# Designing a minibinder against a DUF192 domain-containing protein

The target was a DUF192 domain-containing protein from Candidatus Jorgensenbacteria.

Target sequence: MRVARAFNKTKNTLVSQNVLLLETIKEKTKGMLAFREPRAVYFETRWGIYTFGMKFAIDIAVLNNGGEIIAIRKNMKPRRLFFWNPKFKKVLELPAGSAIELGNEICISP

Starting binder sequence: QKKIEGIEIEVDSEDPAIEMLSFILAQLLWALNQGDERMTKFFAKNVIKFAEAVENGEDHEKVFEQFLIDKKKLEEEVDKEN

Predicted complex (target, then binder):
């Protein structure tokens, strides 16, 4: 399981030192729900996400190929669904209160 | 439609089966709205399959997990086409 760094180039700030790059099919289908504690994760999916079974809120960013946030939800509570334009598949899930905004360019590097 | 970047939906139910069904159903509606025939058919089939599992007392959690796996595989097949 690989780990990467997420950096907000627009704000020149570190978003997370330890973004977990999800690899298995089980992990990719669940995102942060595959883990019992809040942690930054990255995975690809197109047809929405859910927060069923979570005990905490999260921040969600959907990125285009250039790393720009094209859809965002801050402090998304449990028992929610979130959908976006499915031509985009790059999903960054973060603990609530992360330093991201719509339109920010996020660099994810090992 | 006022929102253009995404849609958030609250599912006000404590029943896991209702939550799971709601997600599959919402995906069906979203795929239909996006004009994606392949995904619309995939989600429609799985709404029926999941509902039948619940009615028949099957392990609907396992059925839902298989749906998620099948969805991911289909998404990856579409990605290879592009």
């Amino acid at each position: 399981m690989r780990v990467a760094r997420a950096f907000n180039k627009t704000k020149n700030t570190l978003v997370s030192q330890n973004v977990l790059l999800l690899e298995t099919i089980k992990e990719k289908t669940k995102g942060m729900l595959a883990f019992r504690e809040p942690r930054a994760v990255y995975f690809e999916t197109r047809w929405g996400i859910y927060t069923f079974g979570m005990k905490f809120a999260i921040d969600i960013a959907v990125l285009n190929n250039g790393g720009e946030i094209i859809a965002i939800r801050k402090n998304m509570k449990p028992r929610r669904l979130f959908f976006w334009n499915p031509k985009f598949k790059k999903v960054l899930e973060l603990p609530a209160g992360s330093a991201i905004e719509l339109g920010n360019e996020i660099c994810i590097s090992p | 439609q006022k929102k253009i970047e995404g849609i958030e939906i609250e599912v006000d139910s404590e029943d896991p089966a209702i939550e799971m069904l709601s997600f599959i159903l919402a995906q069906l509606l979203w795929a239909l709205n996006q004009g994606d025939e392949r995904m619309t058919k995939f989600f429609a089939k799985n709404v029926i399959k999941f509902a039948e599992a619940v009615e028949n007392g099957e392990d609907h959690e396992k059925v839902f997990e298989q749906f998620l796996i099948d969805k991911k595989k289909l998404e990856e097949e579409v990605d290879k086409e592009n």

The structures and binding effects described here, however plausible, were computed and not measured.

Step 1. For this binder, the replacement G6E was predicted to help binding. G6, in the binder's first strand, had hydrogen-bonded to target R73 through its backbone, whereas E6 formed a salt bridge with that arginine. The charge pairing probably contributed, and glutamate also tends to suit a strand better than flexible glycine does. This variant became the working design.

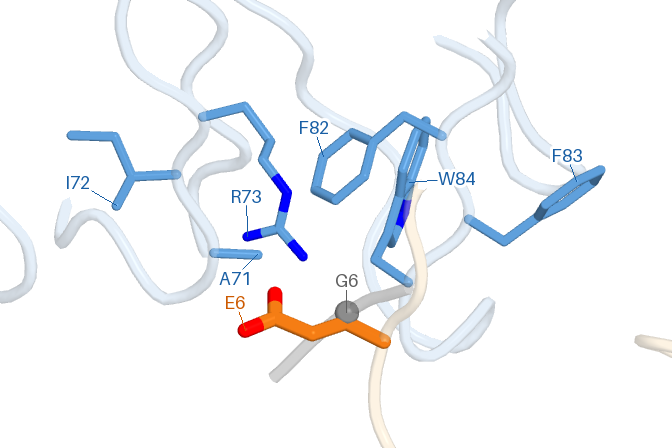
G6E near target R73, F82 and W84, with the old side chain in gray, the new one in orange and target residues in blue. Each close-up shows one of several predicted models, with close polar atoms joined by dashes; the description keeps to bonds found in a majority of the models.

Step 2. With E19Q and W30F, the binder was expected to hold the target more tightly than the working design did. In the first helix, Q19 lay against target F52 as E19 had, but without a charge. F30 gave up tryptophan's hydrogen bond to the backbone of target W84, kept touching W47, F83 and W84, and added P86. The smaller ring may have fitted this aromatic patch better, although neither replacement was tested alone. Both were carried forward.

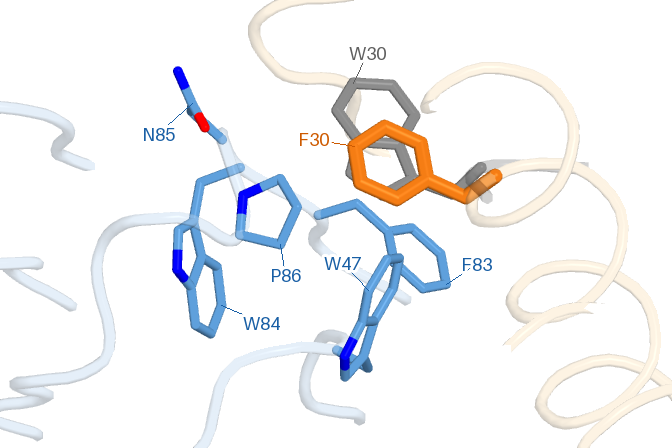
W30F among target W47, F83, W84 and P86.

Step 3. The variant with F23L and K73S came out at parity in predicted affinity. Binder L23 retained target Y50 and L81 but no longer reached G48, I49 or F83. In the third helix, S73 lost lysine's contact with target I25. The thinner contacts did not explain the unchanged result, and the working design stayed as it was.

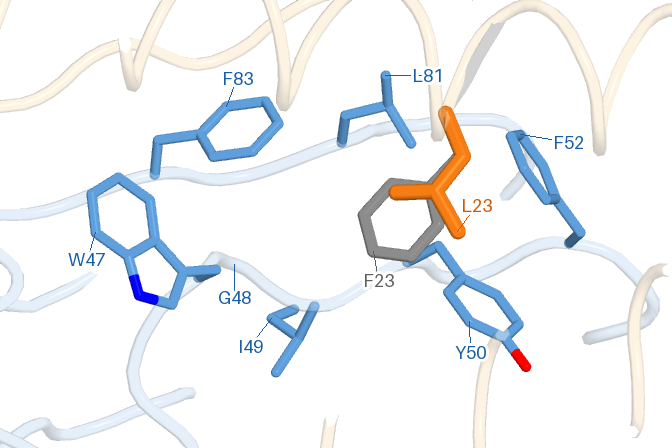
F23L beside target Y50, L81 and F83.

Step 4. Q27S and K72Y were evaluated together, and this binder was predicted to bind more strongly than the working design. S27 still touched target F83 but lost glutamine's hydrogen bond to the W47 backbone. Binder K72 had hydrogen-bonded to the backbone of target E44 while sitting near the like charge of K28; Y72 instead rested against I25, K28 and T45. Binder F64, E65 and L68 also gained contact with target L33. Relieved repulsion and better packing are plausible reasons, though the credit belongs to the pair. Both joined the working design.

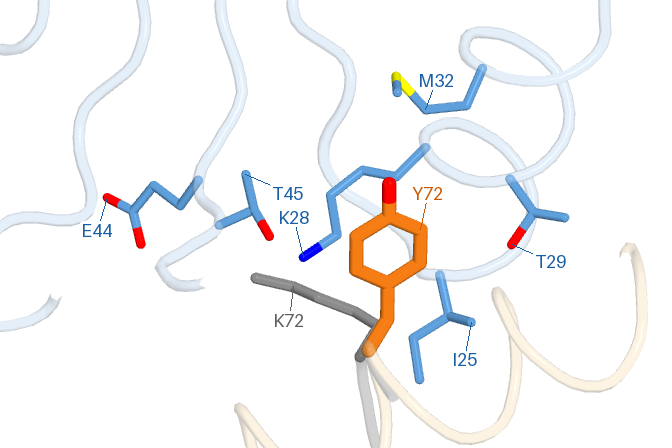
K72Y beside target I25, K28, E44 and T45.

Step 5. The way I see it, E10Q was a non-event for predicted binding. Binder Q10, in the first strand, still lay along target R80 but could not form glutamate's salt bridge. Binder E8 also paired with that arginine in the working design, so the charge at position 10 may have been redundant. The replacement was not kept.

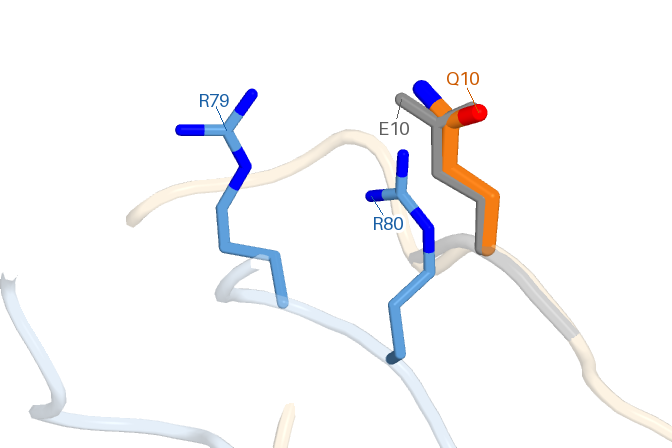
E10Q next to target R79 and R80.

Step 6. If the binder carried F23Y and Y72F, its complex with the target was expected to form as readily as before. Y23 gained hydrogen bonds to the backbone of target W47 and G48 and a contact with M32, but left I49 and F52. Meanwhile, binder K71 lost its bonds to those same backbone positions, so the gain may have been merely an exchange. F72 kept target I25 and K28 and traded T45 for M32. Neither replacement was adopted.

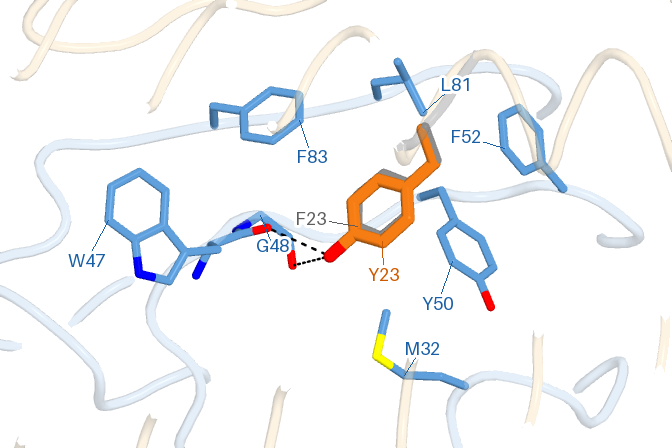
F23Y among target M32, W47, G48, Y50 and F83.

Step 7. For this binder, F30Q with M39L was predicted to hinder binding. Q30 retained only target F83, losing W47, W84 and P86, while L39 in the second helix touched W47 as methionine had. Binder A31 and Q34 also lost contact with that tryptophan. A polar side chain in this hydrophobic patch was the likelier cause, though it was not isolated. The pair was dropped.

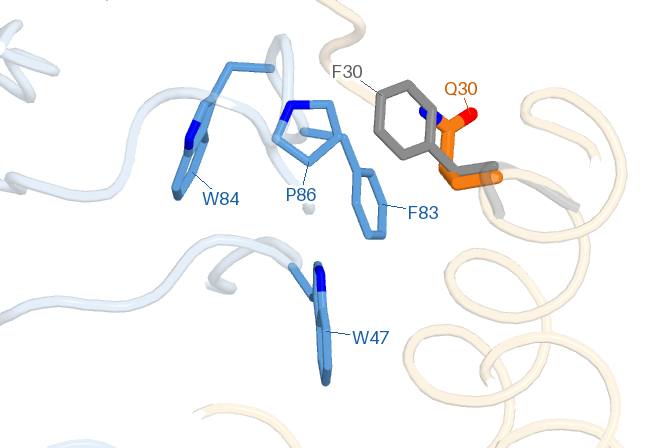
F30Q facing target W47, F83, W84 and P86.

Step 8. The binder with A26Y and K71P was expected to hold the target far less tightly than the working design. Y26 added target L81 to alanine's contact with F83. P71 had no stable contact, whereas lysine had touched target W47 and hydrogen-bonded to the backbone of W47 and G48. Those bonds had vanished without penalty in step 6, so proline's tendency to disrupt a helix seems a better explanation. Crowding by the tyrosine could also have contributed. Both were discarded.

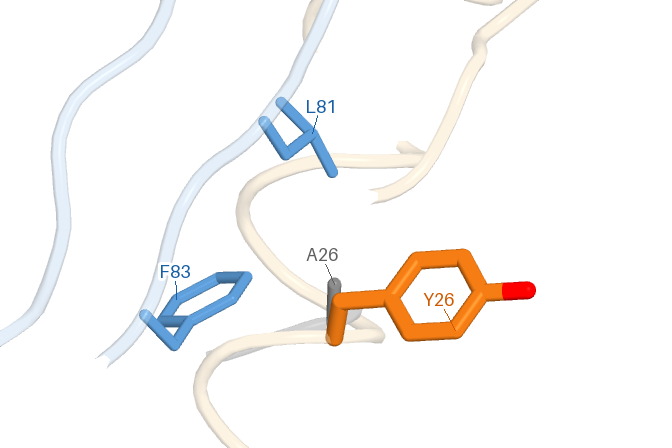
A26Y beside target L81 and F83.

Step 9. The variant with I7V and E8L showed parity in predicted affinity. Binder V7 preserved both the backbone pairing and the side-chain contact with target F83. L8 lost the salt bridges to target R73 and R80, but still lay against them and M76, and also reached F82. Hydrophobic contact may have made up for the lost charge pairing. The working design was unchanged.

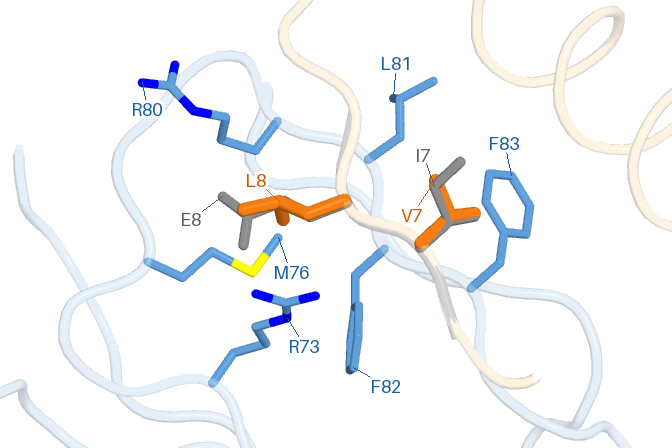
I7V and E8L along target R73, M76, R80, F82 and F83.

Step 10. F30L and Y72F were evaluated together, and this binder was predicted to bind about as strongly as the working design. L30 held target W47 and F83 but lost W84 and P86. F72 kept target I25 and K28, exchanging T45 for T29 and M32. Read alongside step 7, this suggested that hydrophobic character mattered more than a ring at binder position 30. Neither was retained.

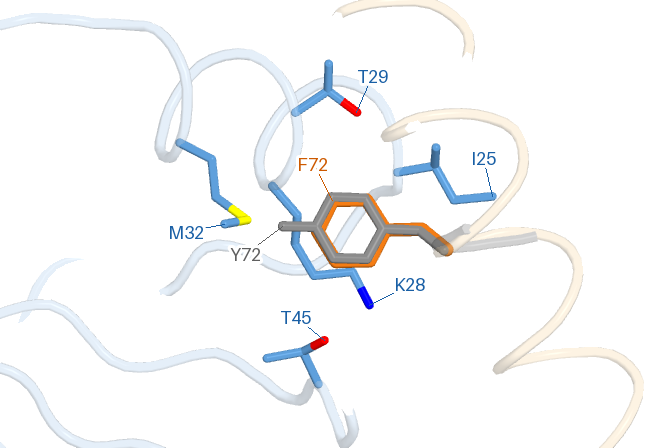
Y72F near target I25, K28, T29 and M32.

Step 11. As I read it, L68F with K71R made no real difference to predicted binding. In the third helix, F68 kept target L33 and reached M32 and Y50 in place of T29. R71 preserved lysine's interactions with target W47 and G48 and added a hydrogen bond to T45. The site apparently had room for larger side chains without rewarding them, and the pair was set aside.

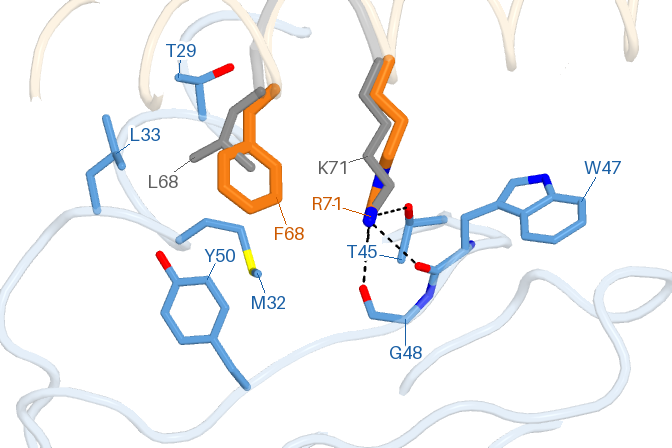
L68F and K71R near target M32, L33, T45, W47 and Y50.

Step 12. If the binder underwent I9L and A26K, the complex was expected to form about as readily. L9 kept its backbone bond to target L81 but lost the side-chain contact. K26 touched both L81 and F83 on the target, presumably through its hydrocarbon stem. Binder position 26 could therefore take a long, flexible side chain, which pointed further toward proline in step 8 without clearing tyrosine. The working design stood.

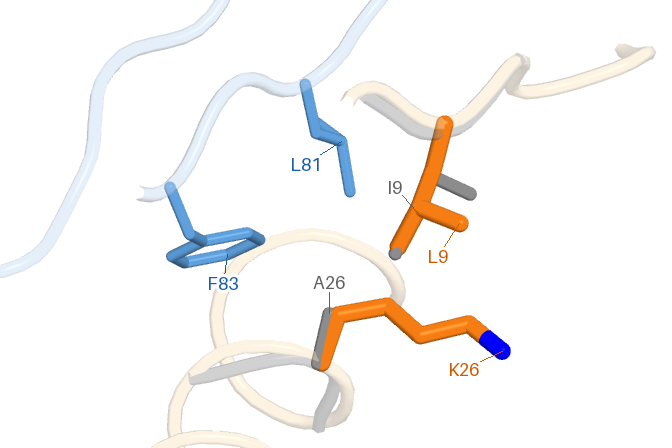
I9L and A26K beside target L81 and F83.

Step 13. For this binder, Q34F was predicted to be binding-neutral. Q34, in the first helix, had touched target W47 and P86; F34 touched N85 and P86 instead. Binder F30 lost its own contact with P86, so the new ring seemed to redistribute the packing more than add to it. It was not carried forward.

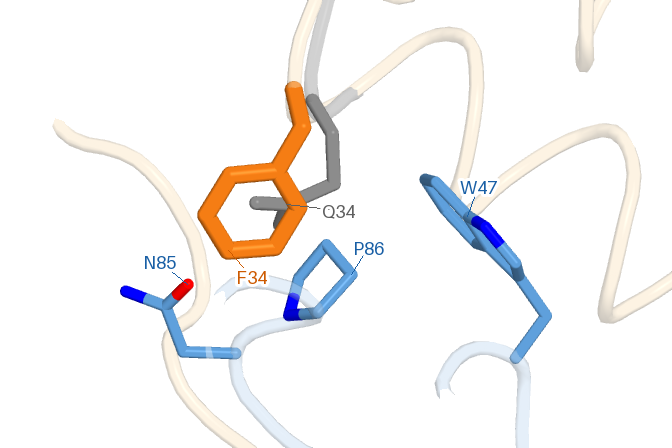
Q34F near target W47, N85 and P86.

Step 14. With M39Y and E76F, the binder was expected to hold the target as tightly as the working design did. Y39 took over methionine's contact with target W47. Binder E76 had touched target I25, but F76 found no lasting partner. Neither ring engaged any new target residue, which may explain the result, and neither was kept.

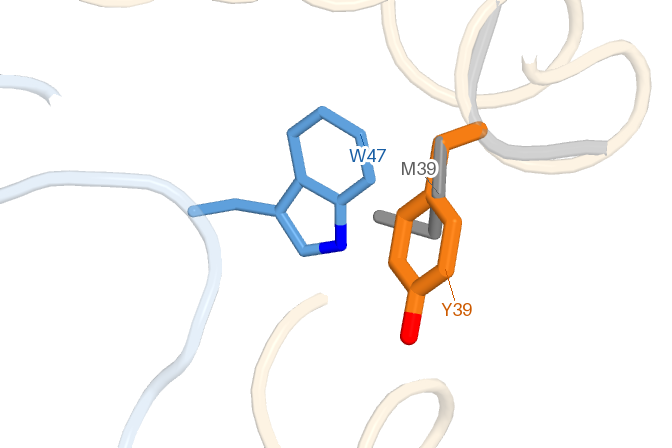
M39Y against target W47.

Step 15. The K73E variant was at parity in predicted affinity. Binder E73 touched target I25 just as lysine had. Since serine had also been tolerated in step 3, charge at this third-helix position seemed to matter little. The working design kept its lysine.

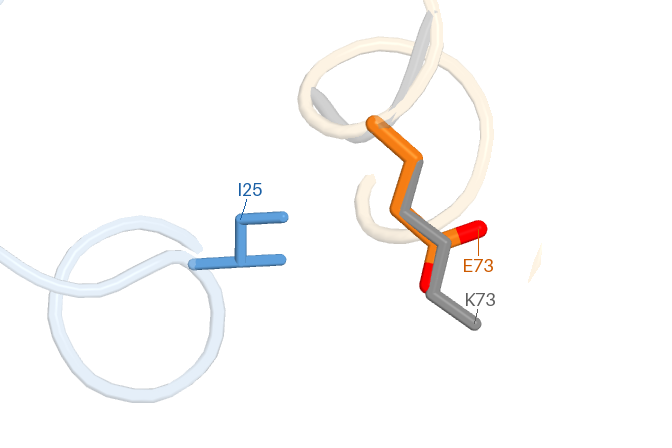
K73E beside target I25.

Step 16. E8V and S22W were evaluated together, and this binder was predicted to bind as strongly as the working design. Like leucine earlier, V8 gave up the salt bridges to target R73 and R80, stayed against them and M76, and added F82. Binder W22, despite its bulk, only grazed target L81, as serine had. Neither replacement was taken up.

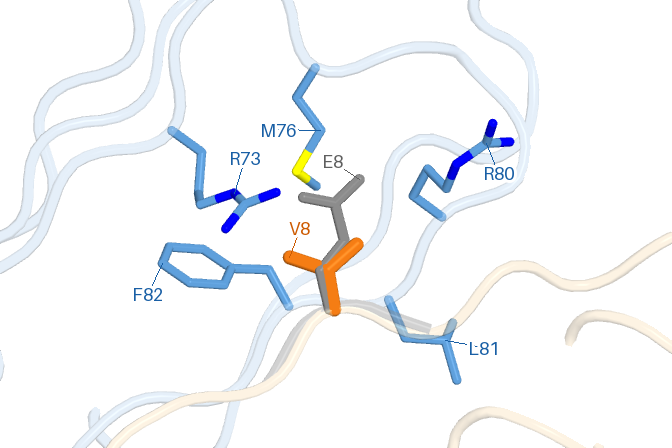
E8V among target R73, M76, R80 and F82.

Step 17. To my eye, N46Q left predicted binding where it was. Neither amide at this position in the binder's second helix made lasting contact with the target, so a slightly longer side chain presumably had nothing to engage. The asparagine stayed.

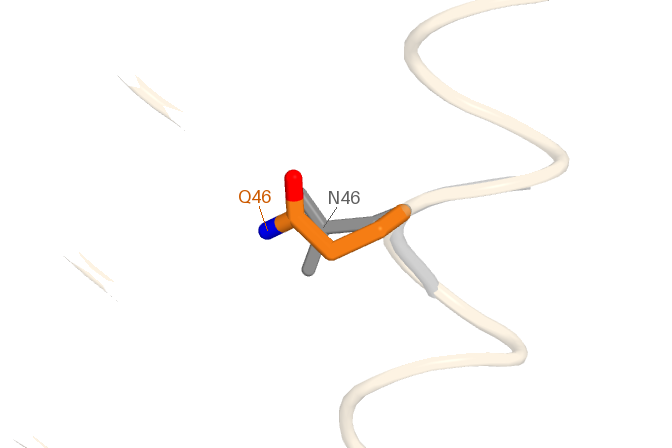
N46Q, with no target residue close enough to be drawn.

Step 18. If the binder carried F64W and L68I, its complex was expected to form as readily as that of the working design. In the third helix, W64 kept target Y50 and exchanged L33 for F52, while I68 kept T29 and exchanged L33 for Y50. One set of hydrophobic contacts apparently stood in for another, and the pair was not adopted.

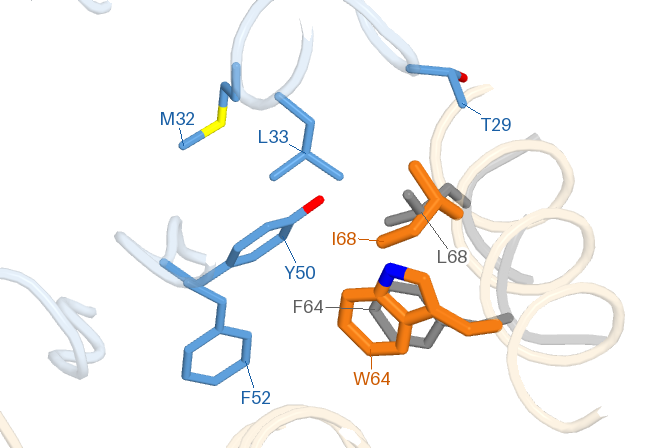
F64W and L68I near target T29, L33, Y50 and F52.

The best design overall was the one reached in step 4, carrying G6E, E19Q, Q27S, W30F and K72Y. It was predicted to bind far better than the starting binder, and its interface was modelled with confidence.

Final binder sequence: QKKIEEIEIEVDSEDPAIQMLSFILASLLFALNQGDERMTKFFAKNVIKFAEAVENGEDHEKVFEQFLIDKYKLEEEVDKEN

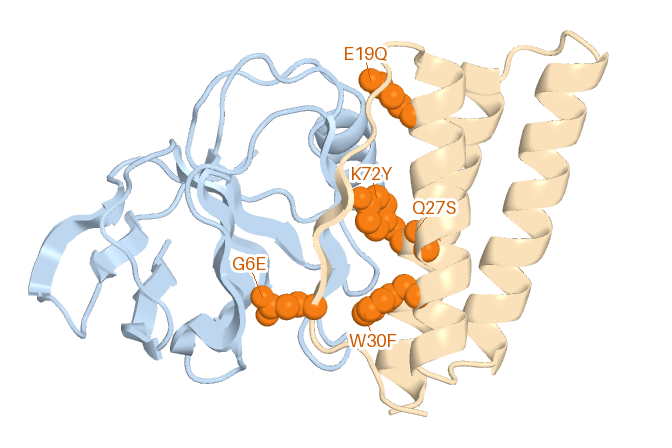
The final complex, with the target in pale blue, the binder in pale orange and the side chains that differ from the start as orange spheres.

The predictions favored a binder that paired its backbone at positions 7, 9 and 11 with target F83, L81 and R79. Along that strand, glutamate at position 6, facing target R73, was the only replacement to improve predicted binding on its own. The salt bridges from binder positions 8 and 10 appeared dispensable.

In the first helix, the predictions favored hydrophobic side chains at position 23 (phenylalanine, leucine or tyrosine) over target Y50 and L81, and at position 30 (phenylalanine or leucine) against W47 and F83. Glutamine at 19 and serine at 27 came with predicted gains, but only in pairs. In the third helix, the favored pattern was hydrophobic residues at 64 and 68 near target L33 and Y50, lysine or arginine at 71 by W47, and an uncharged ring at 72 against I25 and K28.

The replacements to avoid were most likely a polar residue at binder position 30 and proline at 71, although each was tested only alongside another change. Extra bulk at positions 22, 34, 39 and 76 brought no predicted benefit.